Scientist: What surface does this nanobody cover on the PH domain of Dok-7 from Takifugu rubripes?

The target sequence is: SVVVEGYARLRDGKKWKTRWLVLRKPSPVADCLLLLVFKDKSDKVQGNKERLSATLEELCGLEVGPWYEGVAFTLAILCLTQTTLLGFDSKEALLAWDARLRYSLG

The starting nanobody is: QWQLVESGGGLVQAGGSLRLSCTASGFTFSRYLMGWYRQTAGNEREWVAFIFPGGNTHYADSVKGRFTISRDNAKNTVYLQMNSLKPEDTAVYYCAATELGFASEFHWGQGTPVTVSS

Folding the sequences together gives this model.
């Protein structure tokens, strides 16, 4: 089921890109998350294939960060073998995503 | 090619201290998340600490208050100051590095062994 979804900025290489992101659990009892990346909401709603996906397993932590490379509100998802950085246009959006993720993994 | 070289490991008695260093080359150190992991025989690698490019730090519960991660971007070096060491801290410690991004995988060092005797 979906834990959180919406527009966010994804750090892809050295550029921020706005995408429709879906973070969902593969099953109700899973201890990991799937991150699905769509160009926009329309692609997700129409059932088009995601541009990118990743499995976020063995979370080590979530870092609610300050400004990074031009984005004031950032969230780092820290896993045992990989990281993913998200950006947001408001503090409210950042905190909502952080809260939903912490609750789901809790 | 990128390279991570750990040093500073050794044998120490419980209650003692050690400072680990990891010198990096082959990438833009100041833009990378740096960290330390550890691994005991027969177990999976365990996260210990991270330090962000901007200096923010994050620690595993088992080491909070005892370990301090820091970085010196001018020397391309990340440190782990380990105080109040316990026998449970015995492990091979690995330096880790990744550029923050989408599902960015870590680069790993070869490890430096730490033994804490009772």
């Amino acid at each position: 089921s979906v834990v959180v979804e919406g527009y966010a900025r994804l750090r892809d290489g050295k550029k921020w890109k706005t995408r429709w992101l879906v973070l969902r659990k593969p099953s109700p009892v899973a201890d990991c998350l799937l991150l699905l990346v769509f160009k926009d909401k329309s692609d997700k709603v129409q059932g088009n294939k995601e541009r990118l996906s990743a499995t976020l397993e063995e979370l080590c932590g979530l870092e609610v960060g300050p400004w990074y490379e031009g984005v004031a509100f950032t969230l780092a998802i820290l896993c045992l073998t990989q990281t993913t950085l998200l950006g947001f246009d408001s503090k409210e959006a950042l905190l909502a995503w952080d809260a939903r993720l912490r609750y789901s993994l809790g | 090619q990128w390279q991570l070289v750990e040093s500073g490991g050794g044998l120490v008695q419980a209650g003692g201290s050690l400072r680990l260093s990891c010198t990096a080359s082959g990438f833009t150190f100041s833009r990378y998340l740096m960290g330390w992991y550890r691994q005991t025989a027969g177990n999976e690698r365990e996260w210990v600490a991270f330090i962000f490019p901007g200096g923010n730090t994050h620690y595993a519960d088992s080491v909070k208050g005892r370990f301090t991660i820091s970085r010196d971007n001018a020397k391309n070096t990340v440190y782990l100051q380990m105080n109040s060491l316990k026998p449970e801290d015995t492990a091979v410690y690995y330096c880790a590095a990744t550029e923050l991004g989408f599902a960015s995988e870590f680069h790993w060092g070869q490890g430096t062994p730490v033994t804490v005797s009772s």

Colleague: It covers several beta strands and their adjoining loops, where nonpolar side chains mix with polar and charged ones. All structures and binding effects here are predicted by computation, not measured in a laboratory. Residues are numbered sequentially along each chain, without an antibody scheme. Each mutant is compared with the parent sequence, meaning the best design so far.

Scientist: What happens with phenylalanine 50 to valine in the binder's CDR2, plus glutamate 99 to tyrosine in CDR3?

Colleague: It is a large predicted loss. Phe50 originally rests against target Leu78, while Glu99 grazes target Lys14 and Thr83. The mutant cannot be placed reliably on the target, and neither edit can be singled out.

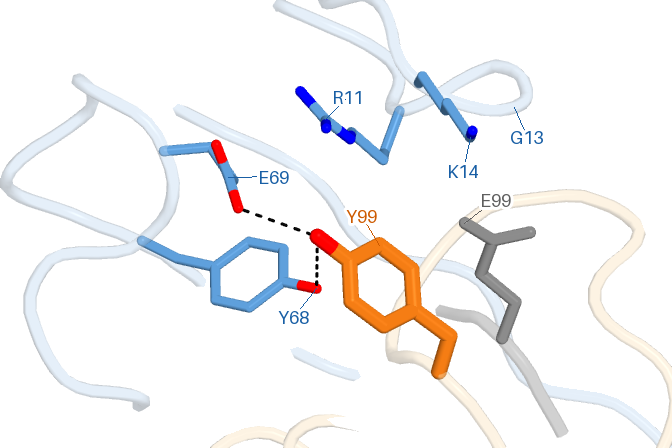
Glutamate 99 to tyrosine, with the old side chain gray, the new one orange, and target residues including Lys14 and Tyr68 blue. These views use one predicted model apiece and draw its polar contacts as dashes; the text goes by what most predictions agree on, which may be fewer bonds.

Scientist: And leucine 33 to glutamine in CDR1, with phenylalanine 102 to tyrosine in CDR3?

Colleague: That mutant ranks worse. Gln33 gains a hydrogen bond to target Thr83. However, Phe102 nestles among target Leu10, Leu35, Val37, Leu52, Ser53 and Ala54, and of these Tyr102 keeps only Leu52. This largely nonpolar pocket may disfavor a hydroxyl, though the edits are not separated.

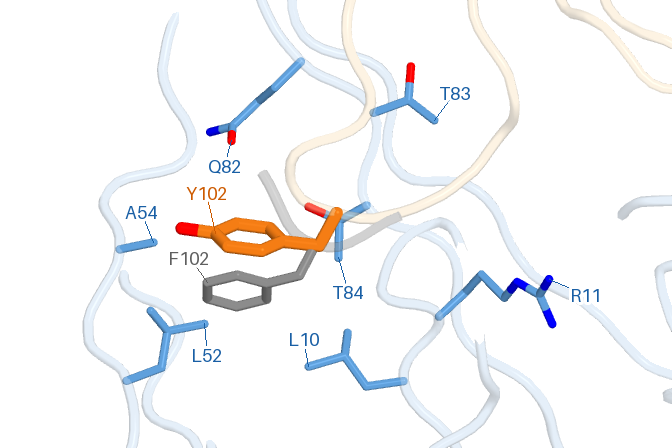
Phenylalanine 102 to tyrosine, with target Leu10, Arg11, Leu52 and Ala54.

Scientist: What about glycine 54 to arginine and histidine 58 to leucine, both in CDR2?

Colleague: Together they bring a predicted gain and enter the parent sequence. Gly54 has no lasting contact, whereas Arg54 lies against target Pro66 and Trp67. Leu58 packs against target Glu63, which histidine only brushes. Added packing at either position could be responsible.

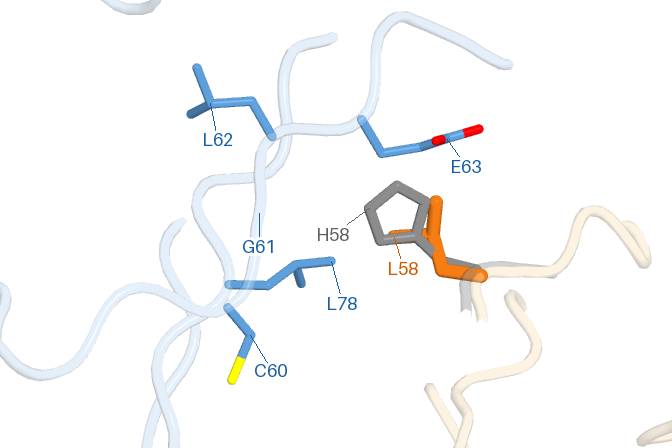
Histidine 58 to leucine, with target Cys60, Gly61, Glu63 and Leu78.

Scientist: How does leucine 100 to isoleucine fare in CDR3?

Colleague: It scores far below the parent sequence. Ile100 keeps leucine's contacts with target Tyr68 and Leu85 and adds Arg11 and Gly13. Yet binder Arg31 loses its bonds to target Tyr68 and Glu69, and binder Phe52 leaves target Glu63. Branching nearer the backbone may shift the loop and disturb its neighbors.

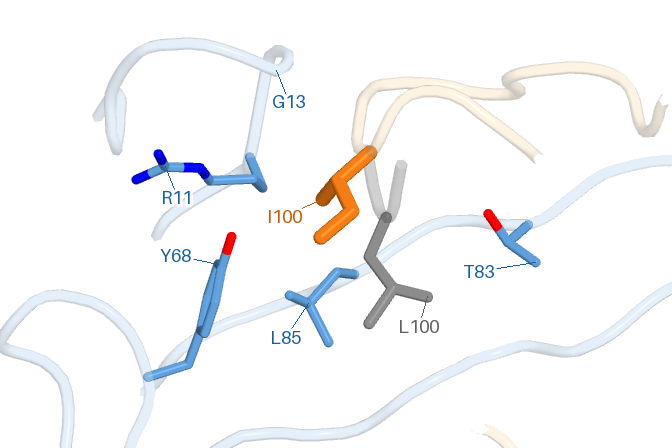
Leucine 100 to isoleucine, with target Arg11, Gly13, Tyr68 and Leu85.

Scientist: And glutamate 105 to lysine in the same loop?

Colleague: This ranks better and is carried forward. Either residue only skims target Thr81 and Gln82, and binder Phe102 loses a backbone hydrogen bond to target Arg11, so the contacts don't explain the gain.

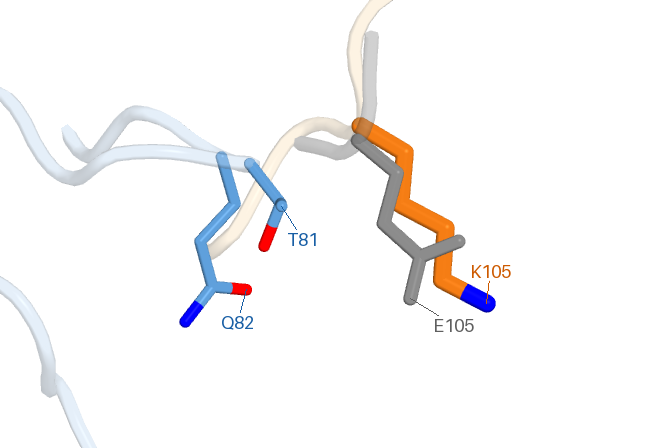
Glutamate 105 to lysine, with target Thr81 and Gln82.

Scientist: What does arginine 31 to isoleucine do in CDR1?

Colleague: It ranks about level, so Arg31 stays. Isoleucine keeps the backbone hydrogen bond to target Tyr68 and gives up the salt bridge to Glu69. It also removes a positive charge near target Arg11 and Lys14, so the lost attraction and lost repulsion may cancel.

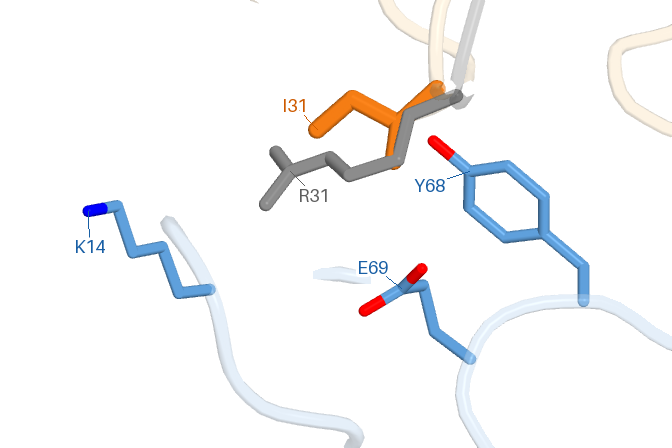
Arginine 31 to isoleucine, with target Lys14, Tyr68 and Glu69.

Scientist: And phenylalanine 106 to lysine in CDR3?

Colleague: The predicted loss is large. Phe106 lies across target Thr81, Gln82 and Thr83, with a backbone hydrogen bond to Thr81. With lysine, no dependable binding arrangement emerges. A flexible, charged chain probably cannot replace the ring's broad face.

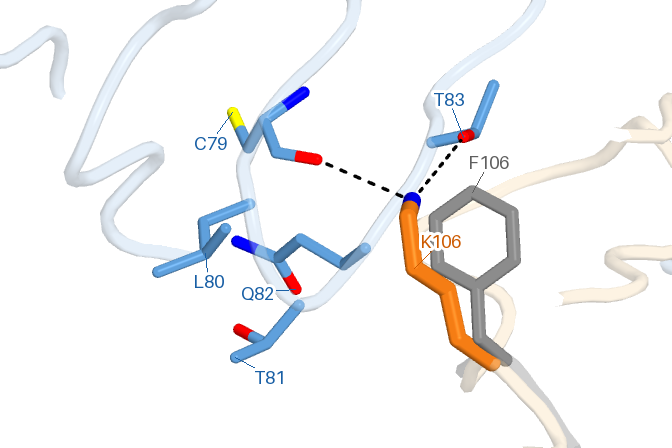
Phenylalanine 106 to lysine, with target Cys79 through Thr83.

Scientist: How about phenylalanine 52 to serine with arginine 54 to lysine, in CDR2?

Colleague: The pair scores below the parent sequence. Phe52 covers target Glu63, Pro66 and Ala76, whereas little Ser52 hardly reaches Glu63. Lys54 still meets target Trp67 and adds Pro66. The missing ring is the likelier cause, but neither edit appears alone.

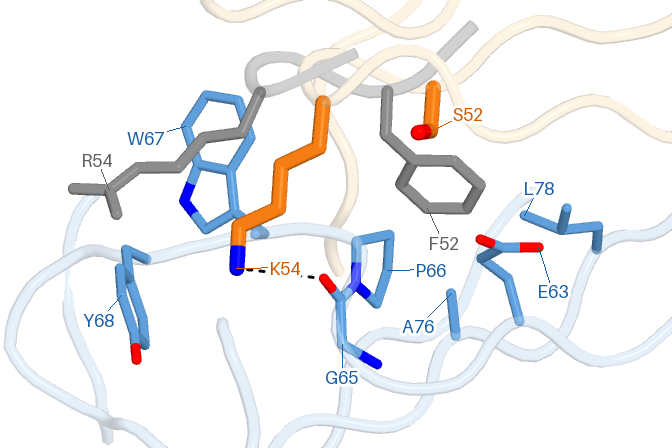
Phenylalanine 52 to serine and arginine 54 to lysine, with target Glu63, Pro66, Trp67 and Ala76.

Scientist: What about proline 53 to glutamate, between those two?

Colleague: It ranks far worse. Both residues touch target Tyr68, but the surrounding contacts rearrange: some form, while binder Arg31 loses its bond to Tyr68 and binder Asn56 leaves target Pro66. Proline's rigidity may hold CDR2 in shape, or a charge may be unwelcome here.

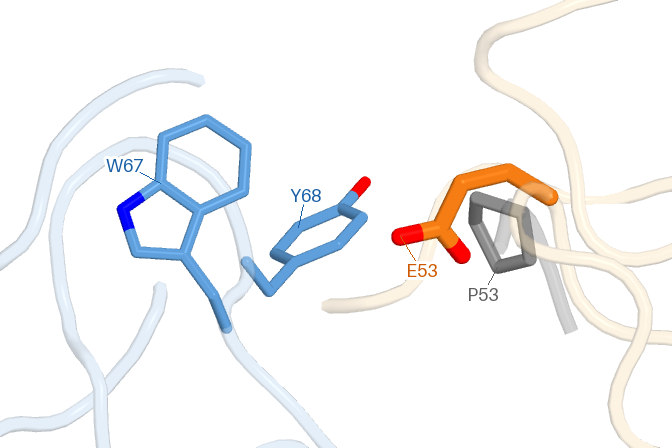
Proline 53 to glutamate, with target Trp67 and Tyr68.

Scientist: And arginine 54 to glutamine?

Colleague: That gives a predicted loss. Arginine leans on target Trp67, while glutamine makes only glancing contact with that loop. The shorter polar side chain seems to provide too little packing.

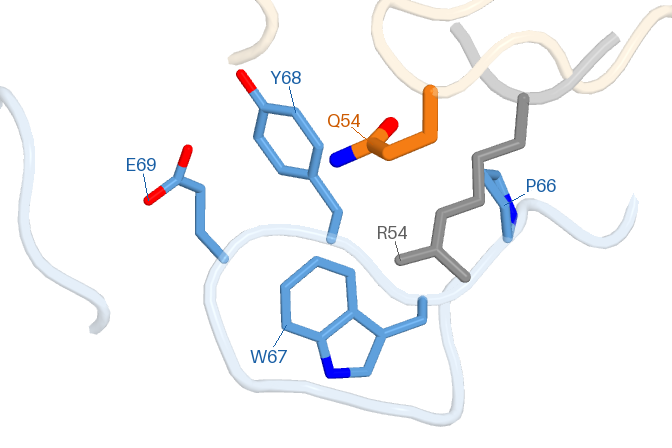
Arginine 54 to glutamine, with target Pro66 through Glu69.

Scientist: What follows from alanine 103 to glycine in CDR3?

Colleague: The mutant scores above the parent sequence and replaces it. Ala103 makes backbone hydrogen bonds to target Thr83 and Thr84, while Gly103 has no persistent contact. Other contacts are traded too, with binder Gly101 now bonding to target Thr83, and binder Phe50 and Leu58 reaching target Cys60 and Gly61, respectively. Glycine's flexibility may let the binder settle differently.

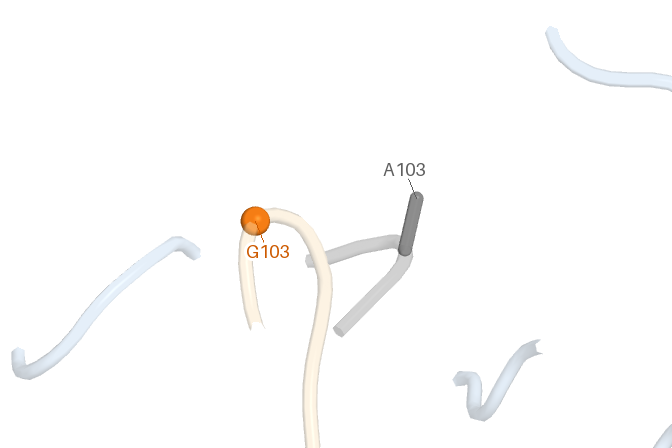
Alanine 103 to glycine, with the old binder laid onto the new pose and no target residue close enough to draw.

Scientist: And leucine 100 to tryptophan?

Colleague: A large predicted loss results. Trp100 retains target Tyr68 and Leu85 and swaps Thr83 for Ala76. Meanwhile binder Arg31 and Phe102 lose hydrogen bonds to target Tyr68 and Gly13, respectively. As with isoleucine, a different shape here appears to unsettle the neighbors.

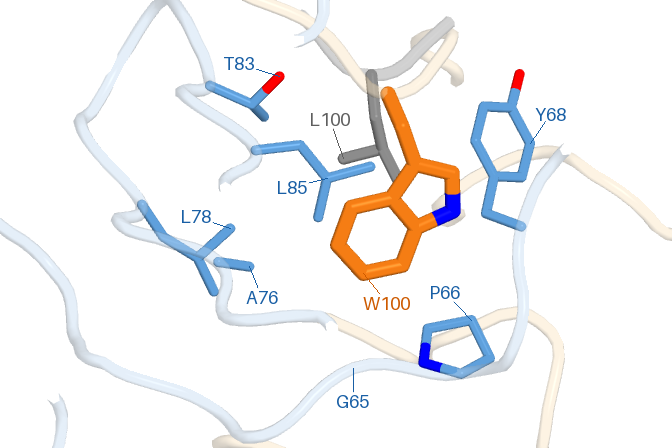
Leucine 100 to tryptophan, with target Tyr68, Ala76, Thr83 and Leu85.

Scientist: How does arginine 54 to isoleucine compare?

Colleague: It scores about the same, and Arg54 remains. Packing moves from target Trp67 to Pro66. Taken with glutamine, this suggests that contact with the loop matters more than positive charge.

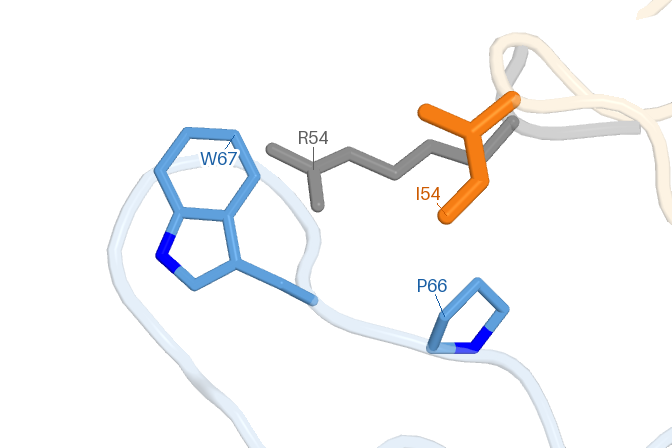
Arginine 54 to isoleucine, with target Pro66 and Trp67.

Scientist: And threonine 57 to arginine in CDR2?

Colleague: The ranking is essentially unchanged, and the edit is not kept. Thr57 scarcely meets target Glu63 and Arg57 finds no stable partner, consistent with a peripheral position.

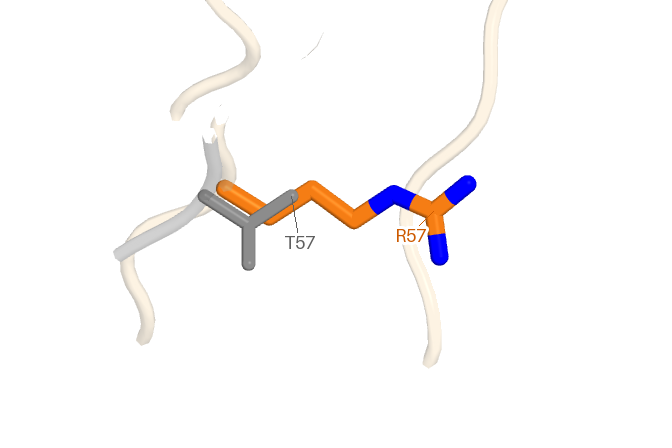
Threonine 57 to arginine, with no target residue close enough to draw.

Scientist: What if arginine 31 to isoleucine comes with leucine 58 to arginine?

Colleague: That combination ranks worse. Ile31 again lacks the salt bridge to target Glu69. Arg58 keeps leucine's contact with target Gly61, adding a hydrogen bond to the Leu62 backbone and a salt bridge to Glu63. Since Ile31 alone is neutral in an earlier parent sequence, suspicion falls on Arg58, whose new bonds may not repay the cost of shedding water.

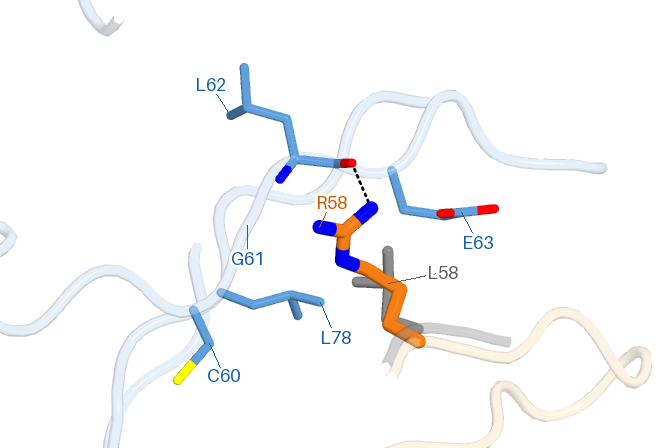
Leucine 58 to arginine, with target Gly61, Leu62 and Glu63.

Scientist: And phenylalanine 50 to tyrosine with arginine 54 to valine?

Colleague: This mutant scores below the parent sequence. Tyr50 keeps target Leu78 and bonds to the Cys79 backbone, but loses Cys60. Val54 trades target Trp67 for Pro66, as the tolerated isoleucine does. That points toward the tyrosine, although valine may contribute.

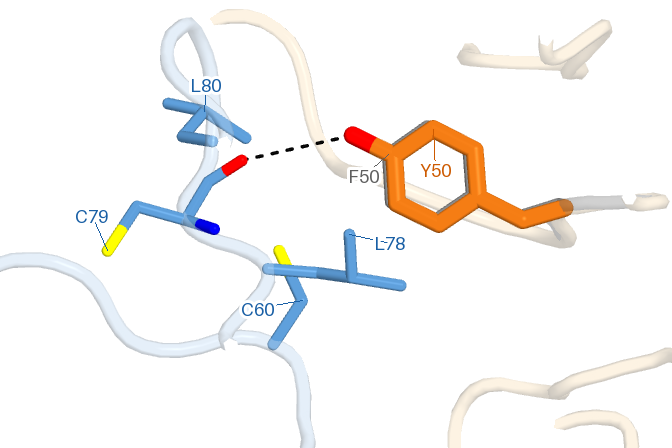
Phenylalanine 50 to tyrosine, with target Cys60, Leu78, Cys79 and Leu80.

Scientist: Which design is best overall?

Colleague: The one combining glycine 54 to arginine, histidine 58 to leucine, glutamate 105 to lysine and alanine 103 to glycine. It ranks far better than the start, and its interface is predicted with confidence.

Its sequence is: QWQLVESGGGLVQAGGSLRLSCTASGFTFSRYLMGWYRQTAGNEREWVAFIFPRGNTLYADSVKGRFTISRDNAKNTVYLQMNSLKPEDTAVYYCAATELGFGSKFHWGQGTPVTVSS

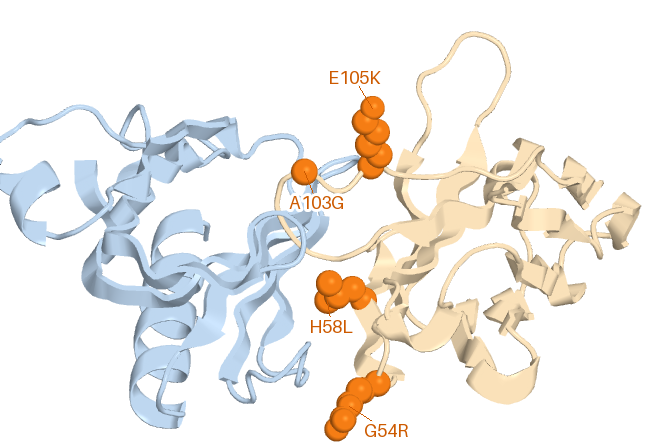
The final complex, with the target pale blue, the binder pale orange and side chains that differ from the start as orange spheres.

Scientist: So what does this target want from a binder?

Colleague: The predictions favor closely fitted nonpolar side chains. The clearest cases are binder Leu100 against target Tyr68 and Leu85, binder Pro53 against Tyr68, and binder Phe106 across target Thr81 to Thr83. Paired edits suggest, less firmly, keeping phenylalanine at binder positions 50 and 52 around target Leu78, and at 102 beside target Leu52 and Ala54. Framework Tyr37 and Trp47 meet target Leu80 and Cys60, but no mutant tests them.

Elsewhere on the binder, the predictions favor arginine or isoleucine at 54, glycine at 103, lysine over glutamate at 105, and tentatively leucine at 58. Positions 31 and 57 each tolerate the one substitution tried. The edits to avoid are those that reshape Leu100, put a charge in place of Pro53 or Phe106, or, less certainly, shrink or add hydroxyls to the other interface phenylalanines. An extra hydrogen bond or salt bridge does not by itself promise better predicted binding.